Student: The target is an anti-anti-sigma factor from Pseudomonas: MIAAESQNGVTRMAVQGEMTIYTAAELAAAWRPWLANPQSWELDLTQVPEMDGAGLQLLLLAQRELSAAGVALSLLATSPAVEQVLELCRLNSHFQGQHRA

The starting antibody Fv has heavy (HC) and light (LC) chains, each numbered sequentially: VH: EVQLVESGAEVKKPGSSVKVSCKASGDTFNIYAISWVRQAPGQGLEWMGGIEPLSGRPNYAQKFQGRVTITADESTSTAYMELSSLRSEDTAVYYCARIGIGIGEGGVLVLVMDVWGQGTTVTVSS VL: QSALTQPASVSGSLGQSVTISCTGSSSDIGGYNYVSWYQQHPGKAPNLMIYDTKRASGVSNRFSGSKSGNTASLTISGLQAEDEADYYCSSFIGDLAAVFGGGTKLTVL

Modelled complex:
């Protein structure tokens, strides 16, 4: 599930729960309204206890859709599980362009 | 660019087992779940099972439960499908395919098999 | 038995259009699930053409997908000889599990 709000031209979004092939459809449905006429996203993934490749694919798809609309996706913070998946998939720096790590 | 390369053709006797490998090129193995699909001569496609590589969690079609084992080895970027107690009806081409994500109409998440291996022919005869 | 029903064969002449249907059963797929379409030439692996109603990357705009209720349709316009192949619809039904239709052989006359 997500908690999101927009302020000052930015959407801050927190994801709670696993980001896996078993939850990706639910997360995609929750994300969909925020991809319509989007602002830049700042994601808090500290409450994501497990991620697999499907969760990562969804994150990459959201990033591409935001980029096509001229806005960005950045990661405010990640859980240890998310960070491990990014490292295993060699994407550690992929989301660093806009964030203040 | 991604390719899935399967192991070579096999001829097996009834009652034996076969283990087919599926090696992913590049660094995409951990991103995609792997599906195993077979096709008997002149027949349609039949889903056998799949696995998510990071968790190692498999799921099997009920028809093959108890005879099929699907595994993944992250260190070699290779998935495996082993089918035991082979019968002549198991003669088929065995495909691996990765499970990708697309976004359909209305923003709906769609799972797809977007990259397929070349297929492994397994012939079961006495 | 398959949860997705396709005609066994369809045919069309060069330059014409054909439509292949795929109807889901109520218990496994229902009208709420998406369908994907795969093309398979003899001796080759299947190739993803359509997911839901969208074309996969690199697929000719002669291929289009649509859906209504429990039925998805693949339409191929401007038929070419290379379109002669088997076509499968498919849907994921949860937990990595997928189902395939029985397949449709397209003959180009």
């Amino acid at each position: 599930m997500i908690a999101a709000e927009s302020q000052n031209g930015v959407t801050r979004m927190a994801v709670q729960g696993e980001m896996t092939i078993y939850t990706a459809a639910e997360l995609a449905a929750a994300w969909r309204p925020w991809l319509a006429n989007p602002q830049s996203w700042e994601l808090d993934l500290t409450q994501v206890p497990e991620m697999d490749g499907a969760g990562l694919q969804l994150l990459l798809l959201a990033q591409r859709e935001l980029s096509a609309a001229g806005v960005a996706l950045s990661l405010l913070a990640t859980s240890p599980a998310v960070e491990q998946v990014l490292e295993l998939c060699r994407l550690n720096s992929h989301f660093q362009g806009q964030h203040r790590a | 660019e991604v390719q899935l390369v399967e192991s070579g053709a096999e001829v097996k006797k009834p009652g034996s087992s076969v283990k087919v490998s599926c090696k992913a090129s590049g660094d995409t193995f951990n991103i995609y779940a792997i599906s195993w699909v077979r096709q008997a001569p002149g027949q349609g496609l039949e889903w056998m099972g799949g696995i998510e590589p990071l968790s190692g969690r498999p799921n099997y079609a009920q028809k093959f439960q108890g005879r099929v084992t699907i595994t993944a080895d992250e260190s070699t970027s290779t998935a495996y499908m082993e089918l035991s107690s082979l019968r002549s009806e198991d003669t088929a081409v065995y495909y691996c395919a990765r499970i990708g994500i697309g976004i359909g109409e209305g923003g709906v998440l769609v799972l797809v098999m977007d990259v397929w291996g070349q297929g492994t022919t397994v012939t079961v005869s006495s | 038995q398959s949860a997705l029903t396709q005609p066994a064969s369809v045919s069309g002449s060069l330059g014409q259009s054909v439509t292949i249907s795929c109807t889901g059963s109520s218990s496994d797929i229902g009208g709420y699930n998406y369908v994907s379409w795969y093309q398979q030439h003899p001796g080759k692996a299947p190739n993803l053409m359509i997911y839901d109603t969208k074309r996969a990357s690199g697929v000719s705009n002669r291929f289009s997908g649509s859906k209504s209720g429990n039925t998805a349709s693949l339409t191929i316009s401007g038929l070419q000889a290379e379109d002669e192949a088997d076509y499968y619809c498919s849907s994921f039904i949860g937990d990595l599990a997928a189902v395939f239709g029985g397949g449709t052989k397209l003959t180009v006359l």

Every structure and every change in binding here comes from prediction, not measurement.

Does N to H at HC position 30, with A to L at HC position 33, make the binder stick better?

Tutor: No, predicted binding is worse. In CDR-H1, HC N30 grazes target G53, L88 and C89, and HC A33 grazes target I21. Larger side chains may crowd these spots, but the variant has no reliable pose to confirm that. The start remains the running best.

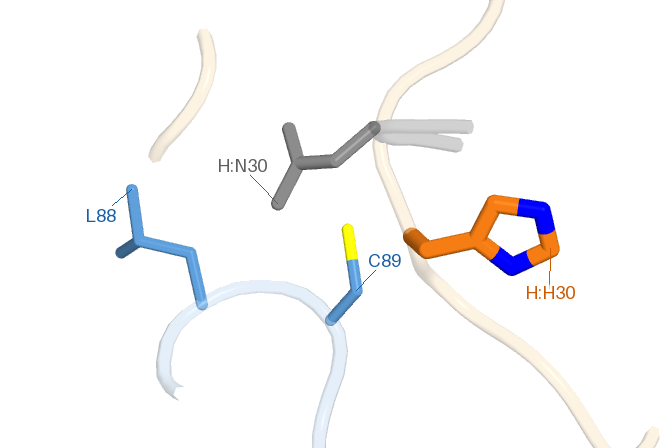
N to H at HC position 30, overlaid on the earlier pose, with the old side chain gray, the new orange, and target L88 and C89 blue. These views use one predicted model apiece and draw its polar contacts as dashes; the text counts only contacts that most of the models share.

Student: True or false: G to D at HC position 100, with L to F at LC position 96, would favor binding.

Tutor: False; the pair is predicted to disfavor it. HC G100 lies just within reach of target Q57, and LC L96 rests on target I21. The new contacts are uncertain, so either the charge added to CDR-H3 or the bulkier ring in CDR-L3 could be responsible.

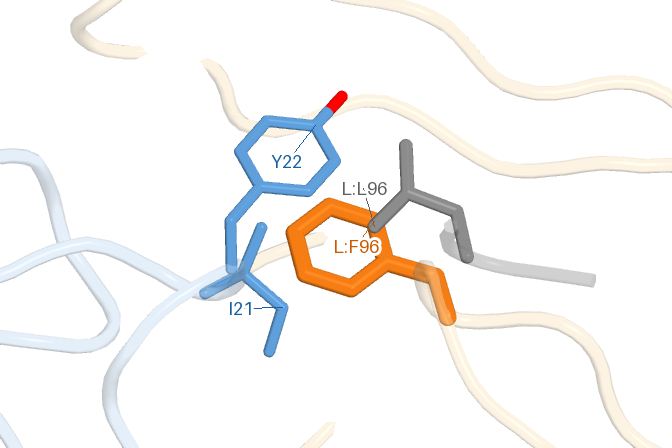
L to F at LC position 96, with target I21 and Y22.

Student: Suppose D to W at HC position 27 and D to M at LC position 95 were present. Would this be a poorer binder?

Tutor: No, it is modelled as about as good as before. HC D27 skims target R90, while tryptophan finds no lasting partner. LC M95 lies against target Y22, as the aspartate does. HC T28 gains contact with target C89, and HC L109 with target L58, without evident benefit. Neither mutation is kept.

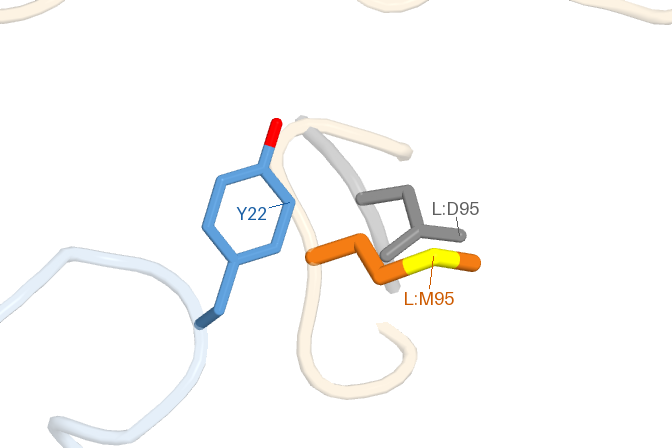
D to M at LC position 95, with target Y22.

Student: Does Y to S at HC position 32, with A to Y at HC position 33, make a better binder?

Tutor: No, a far worse one by prediction, with no dependable pose. Serine removes the ring that leans on target Q57, and tyrosine puts a large ring where alanine sits near target I21. Lost packing and crowding are both plausible, and this pair cannot separate them.

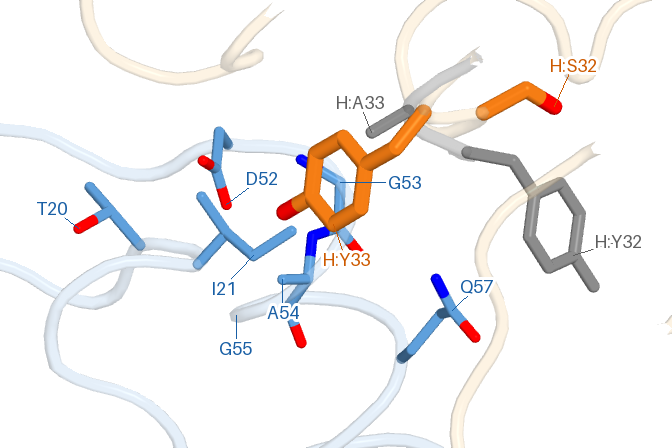
Y to S at HC position 32 and A to Y at 33, overlaid on the earlier pose, with target residues including I21, D52 and Q57.

Student: Does I to Q at HC position 99 make a weaker binder?

Tutor: Yes, it is predicted to be much weaker. HC I99 makes a backbone hydrogen bond to target Q57. Glutamine could in principle keep that bond, yet the variant cannot be placed confidently. The hydrophobic side chain may help hold CDR-H3 in shape.

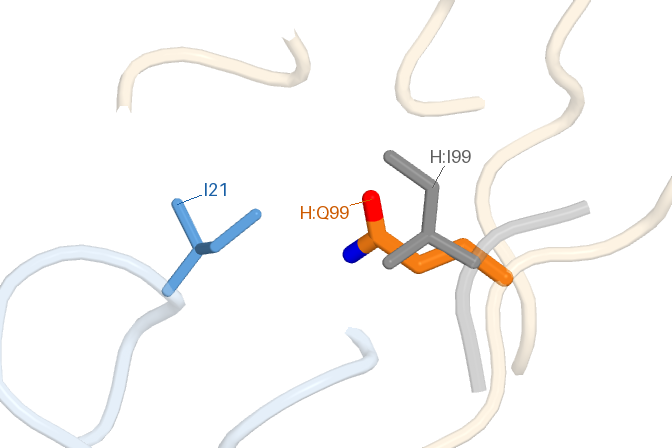
I to Q at HC position 99, with target I21.

Student: What about I to F at HC position 101? Worth it?

Tutor: Not for binding; essentially no change is expected. Both residues contact target A54, Q57 and L61 and make a backbone hydrogen bond to Q57. The ring also reaches target A24, and HC I31 picks up target L56. There seems to be room for a larger hydrophobic group, but isoleucine stays.

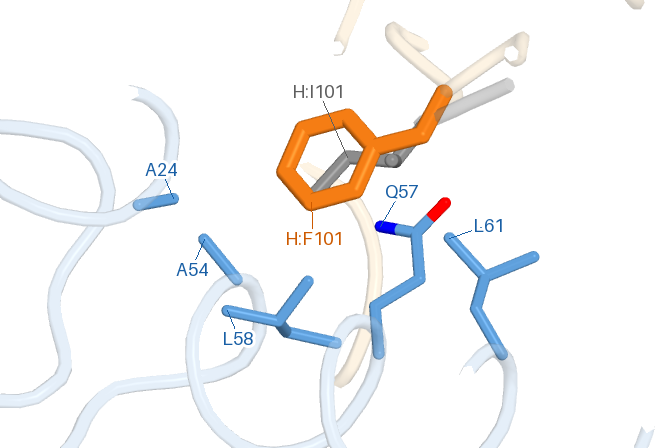
I to F at HC position 101, with target A24, A54, Q57, L58 and L61.

Student: Does I to S at HC position 101, with G to D at HC position 106, help the binder stick?

Tutor: No, computed binding is far worse, and no trustworthy pose emerges. Serine is small and polar, an unlikely substitute for isoleucine against target A54 and L61. Aspartate might also disturb the loop where HC G106 makes a backbone hydrogen bond to target R32.

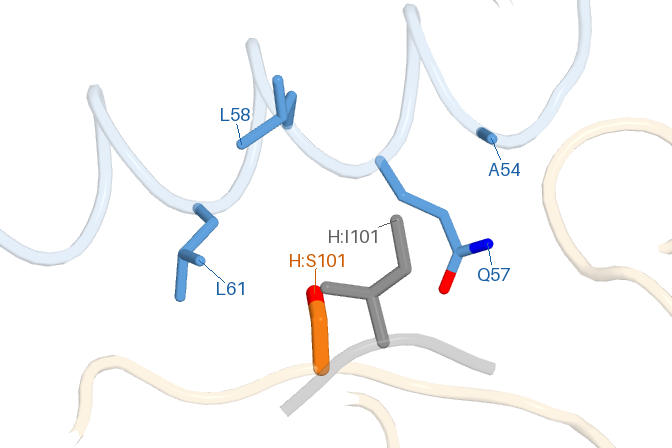
I to S at HC position 101, with target A54, Q57, L58 and L61.

Student: True or false: relative to the running best, D to G at LC position 95 would favor binding.

Tutor: True, by a large predicted margin, and this becomes the running best. Aspartate presses on target Y22, whereas glycine only brushes I21 and Y22. Elsewhere, HC I99 gains packing with target I21, and LC Y32 with target A25 and E26. HC I101 loses its hydrogen bond to target Q57, and HC I103 its contact with target L61.

The methionine variant also removes the charge and gains nothing, so glycine's smallness or flexibility probably lets other residues settle against the target.

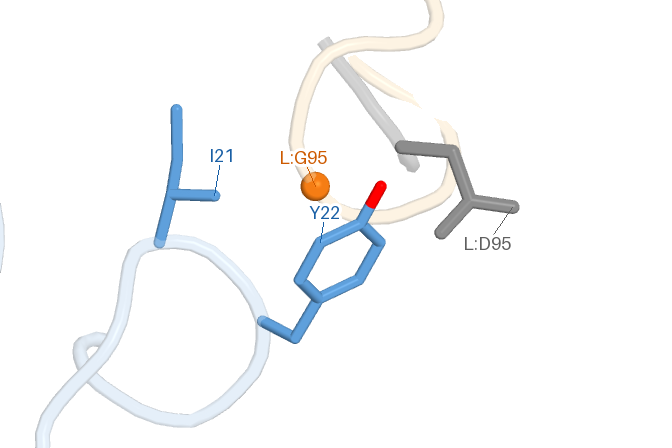
D to G at LC position 95, with target I21 and Y22.

Student: Suppose we add G to D at HC position 106 and Y to G at LC position 32. Is the binder poorer?

Tutor: Yes, poorer in the prediction. HC D106 makes a backbone hydrogen bond to target R32, which glycine now only grazes, and HC I101 regains its bond to target Q57. But LC G32 gives up the tyrosine's packing against target A25, E26 and A29, and HC I99 loses target I21. The lost packing may outweigh the added bonds.

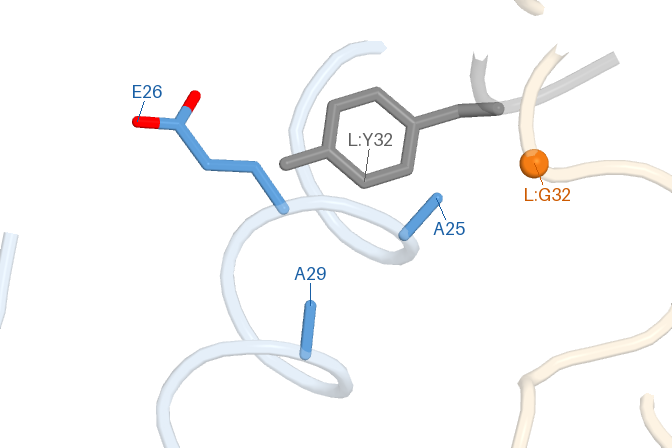
Y to G at LC position 32, with target A25, E26 and A29.

Student: Does I to A at HC position 101, with Y to G at LC position 32, improve the binder?

Tutor: No, it is expected to bind far worse, and its pose is unresolved. The mutations trim the side chains covering two target patches: A54, Q57 and L61, and A25, E26 and A29. The fall exceeds that of the previous variant, which shares LC G32, suggesting that bulk at HC 101 matters.

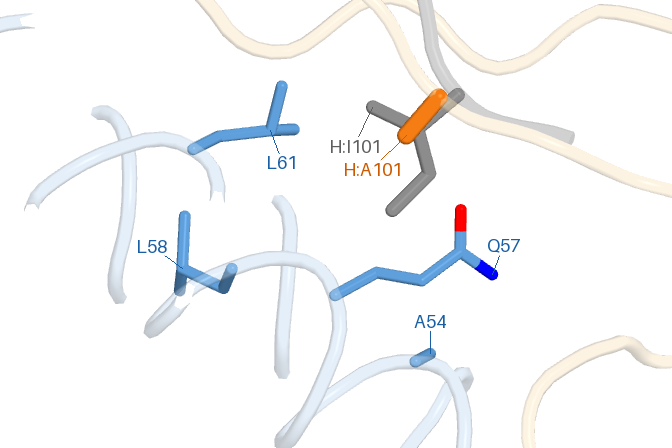
I to A at HC position 101, with target A54, Q57, L58 and L61.

Student: Does N to L at HC position 30, with I to Y at HC position 31, weaken binding?

Tutor: No, modelled binding is stronger, and both join LC G95 in the running best. HC L30 sits against target L88 and C89, which asparagine hardly reaches. HC Y31 keeps the backbone hydrogen bond to target Q57 and trades packing there for L56, L60 and C89. Both seem suited to this largely hydrophobic helical surface, though neither can be credited alone.

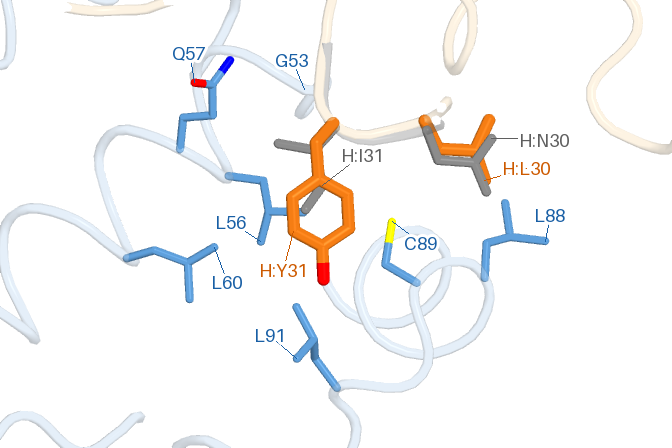
N to L at HC position 30 and I to Y at 31, with target residues including L56, Q57, L60, L88 and C89.

Student: Is I to E at HC position 101 worth making?

Tutor: Probably not; binding is predicted to fall sharply. The binder adopts a different pose, in which glutamate forms a salt bridge with target R64 in place of isoleucine's packing against A54, Q57 and L61. The original patch probably accommodates a charge poorly, and the salt bridge does not compensate.

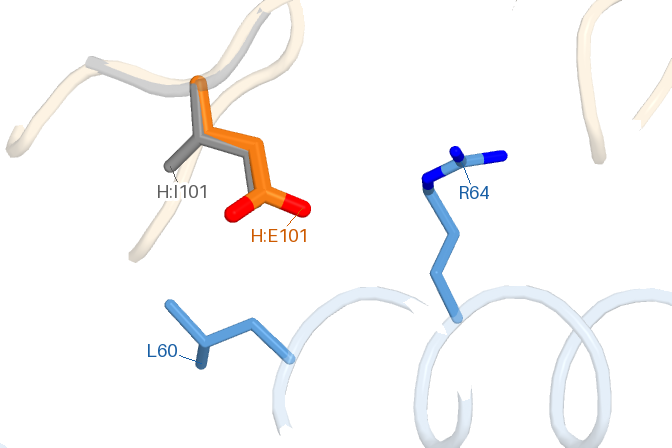
I to E at HC position 101, with the old binder overlaid on the new pose beside target L60 and R64.

Student: Does R to W at HC position 57, with I to L at HC position 99, make it stick better?

Tutor: No, predicted binding is much worse, with no convincing pose. Tryptophan cannot reproduce the salt bridge between HC R57 and target E50. Leucine branches differently from isoleucine and may fit less well against target I21. Either or both could matter.

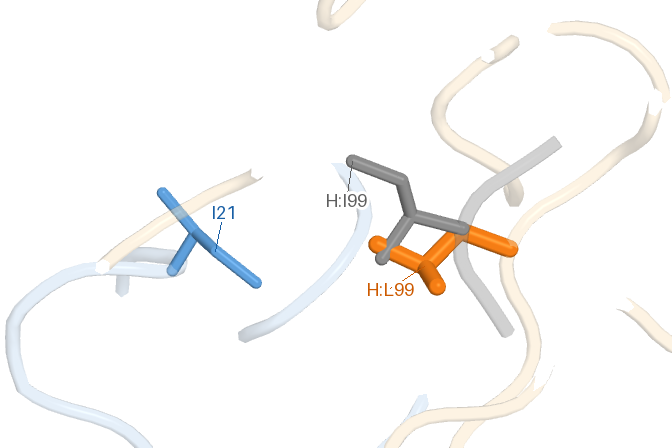
I to L at HC position 99, with target I21.

Student: True or false: I to L at HC position 101, with I to F at HC position 103, would favor binding.

Tutor: True, according to the prediction, and both enter the running best. HC L101 keeps target A54 and Q57, releases L61 and makes a backbone hydrogen bond to Q57. Where HC I103 meets only target L61, phenylalanine spans L35, L58, L61 and E65. HC I99 also gains a backbone bond to target Q57, and HC L109 reaches target L58. Broader coverage of the leucines is a likely reason, but neither mutation is isolated.

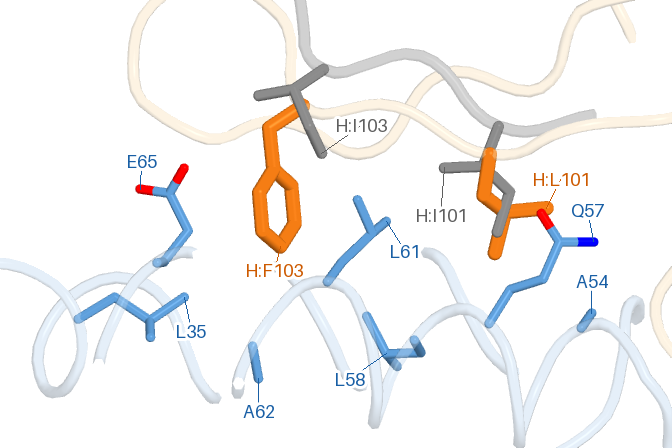
I to L at HC position 101 and I to F at 103, with target residues including L35, Q57, L58, L61 and E65.

Student: Suppose Y to H at HC position 32 and G to I at LC position 95 were present. Would binding be poorer?

Tutor: Yes, it is computed to be poorer. Histidine scarcely reaches target Q57, where tyrosine rests. LC I95 makes fuller contact with target I21 and Y22 than glycine does, but HC I99 loses target I21 and LC Y32 loses target E26. This partly reverses the gains that accompany glycine, although histidine may share the blame.

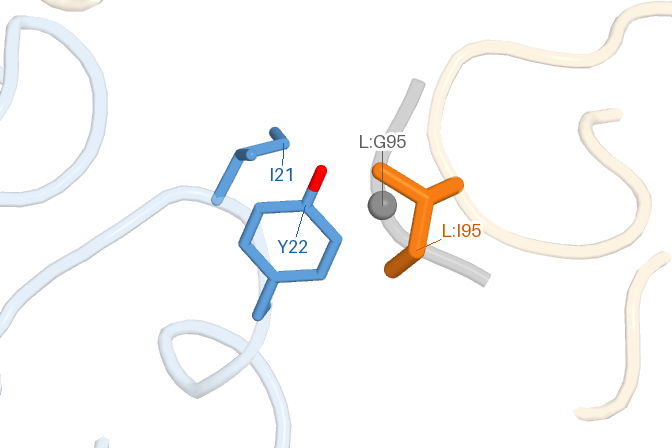
G to I at LC position 95, with target I21 and Y22.

Student: Does Y to I at HC position 31, with L to P at HC position 101, make a better binder?

Tutor: No, a far worse one is predicted. HC I31 contacts target Q57 and keeps the backbone bond, but gives up L56, L60 and C89. HC P101 swaps target A54 for L61 and still touches Q57, but loses that hydrogen bond, perhaps because proline has no backbone NH. HC I99 also loses its bond to target Q57, HC F103 loses target L35, and HC L109 loses target A28, suggesting a shifted loop. Neither mutation is kept.

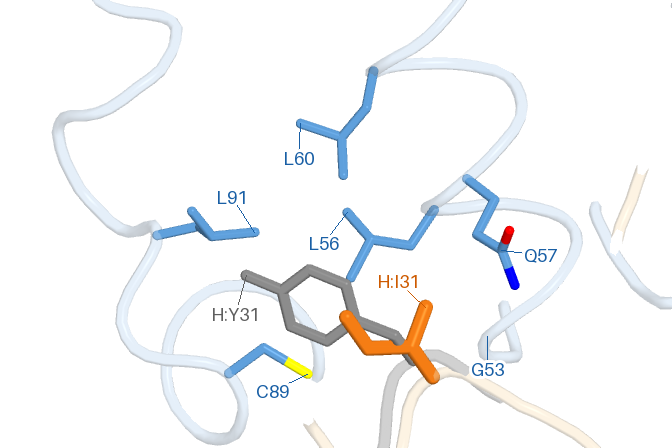
Y to I at HC position 31, with target residues including L56, Q57, L60 and C89.

Student: Which design is best overall?

Tutor: The one with HC L30, Y31, L101 and F103 and LC G95, confidently posed and predicted to bind far better than the start: VH: EVQLVESGAEVKKPGSSVKVSCKASGDTFLYYAISWVRQAPGQGLEWMGGIEPLSGRPNYAQKFQGRVTITADESTSTAYMELSSLRSEDTAVYYCARIGLGFGEGGVLVLVMDVWGQGTTVTVSS VL: QSALTQPASVSGSLGQSVTISCTGSSSDIGGYNYVSWYQQHPGKAPNLMIYDTKRASGVSNRFSGSKSGNTASLTISGLQAEDEADYYCSSFIGGLAAVFGGGTKLTVL

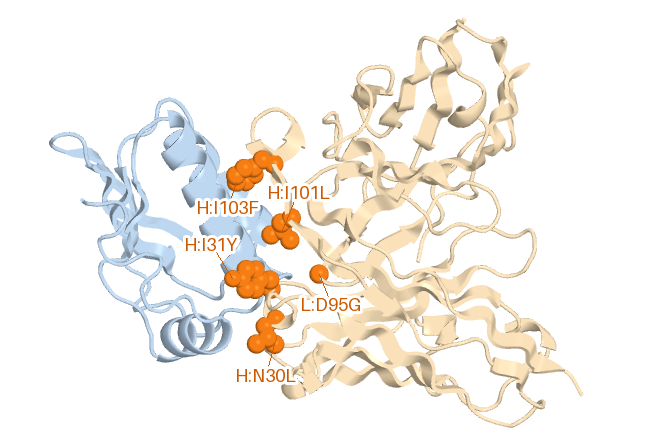
The whole final complex, with the target pale blue, the binder pale orange and side chains that differ from the start as orange spheres.

Student: What does this target want from a binder?

Tutor: The predictions favor hydrophobic and aromatic coverage of its helices: HC L30 and Y31 over target L56, L60, L88 and C89, HC F103 over target L35, L58 and L61, and HC L109 and LC Y32 around target A25. HC 101 suits a sizeable hydrophobic residue.

Target Q57 takes backbone hydrogen bonds from HC 31, 99 and 101, plus packing from HC Y32. Target I21 gathers HC I99, HC L111 and LC L96, while HC R57 pairs with target E50. At LC 95, glycine is favored.

The predictions disfavor glutamine at HC 99 and glutamate at HC 101. Less certainly, because the mutations come in pairs, they argue against small residues or proline at HC 101, bulk at HC 33, and removing the tyrosine at position 32 of either chain.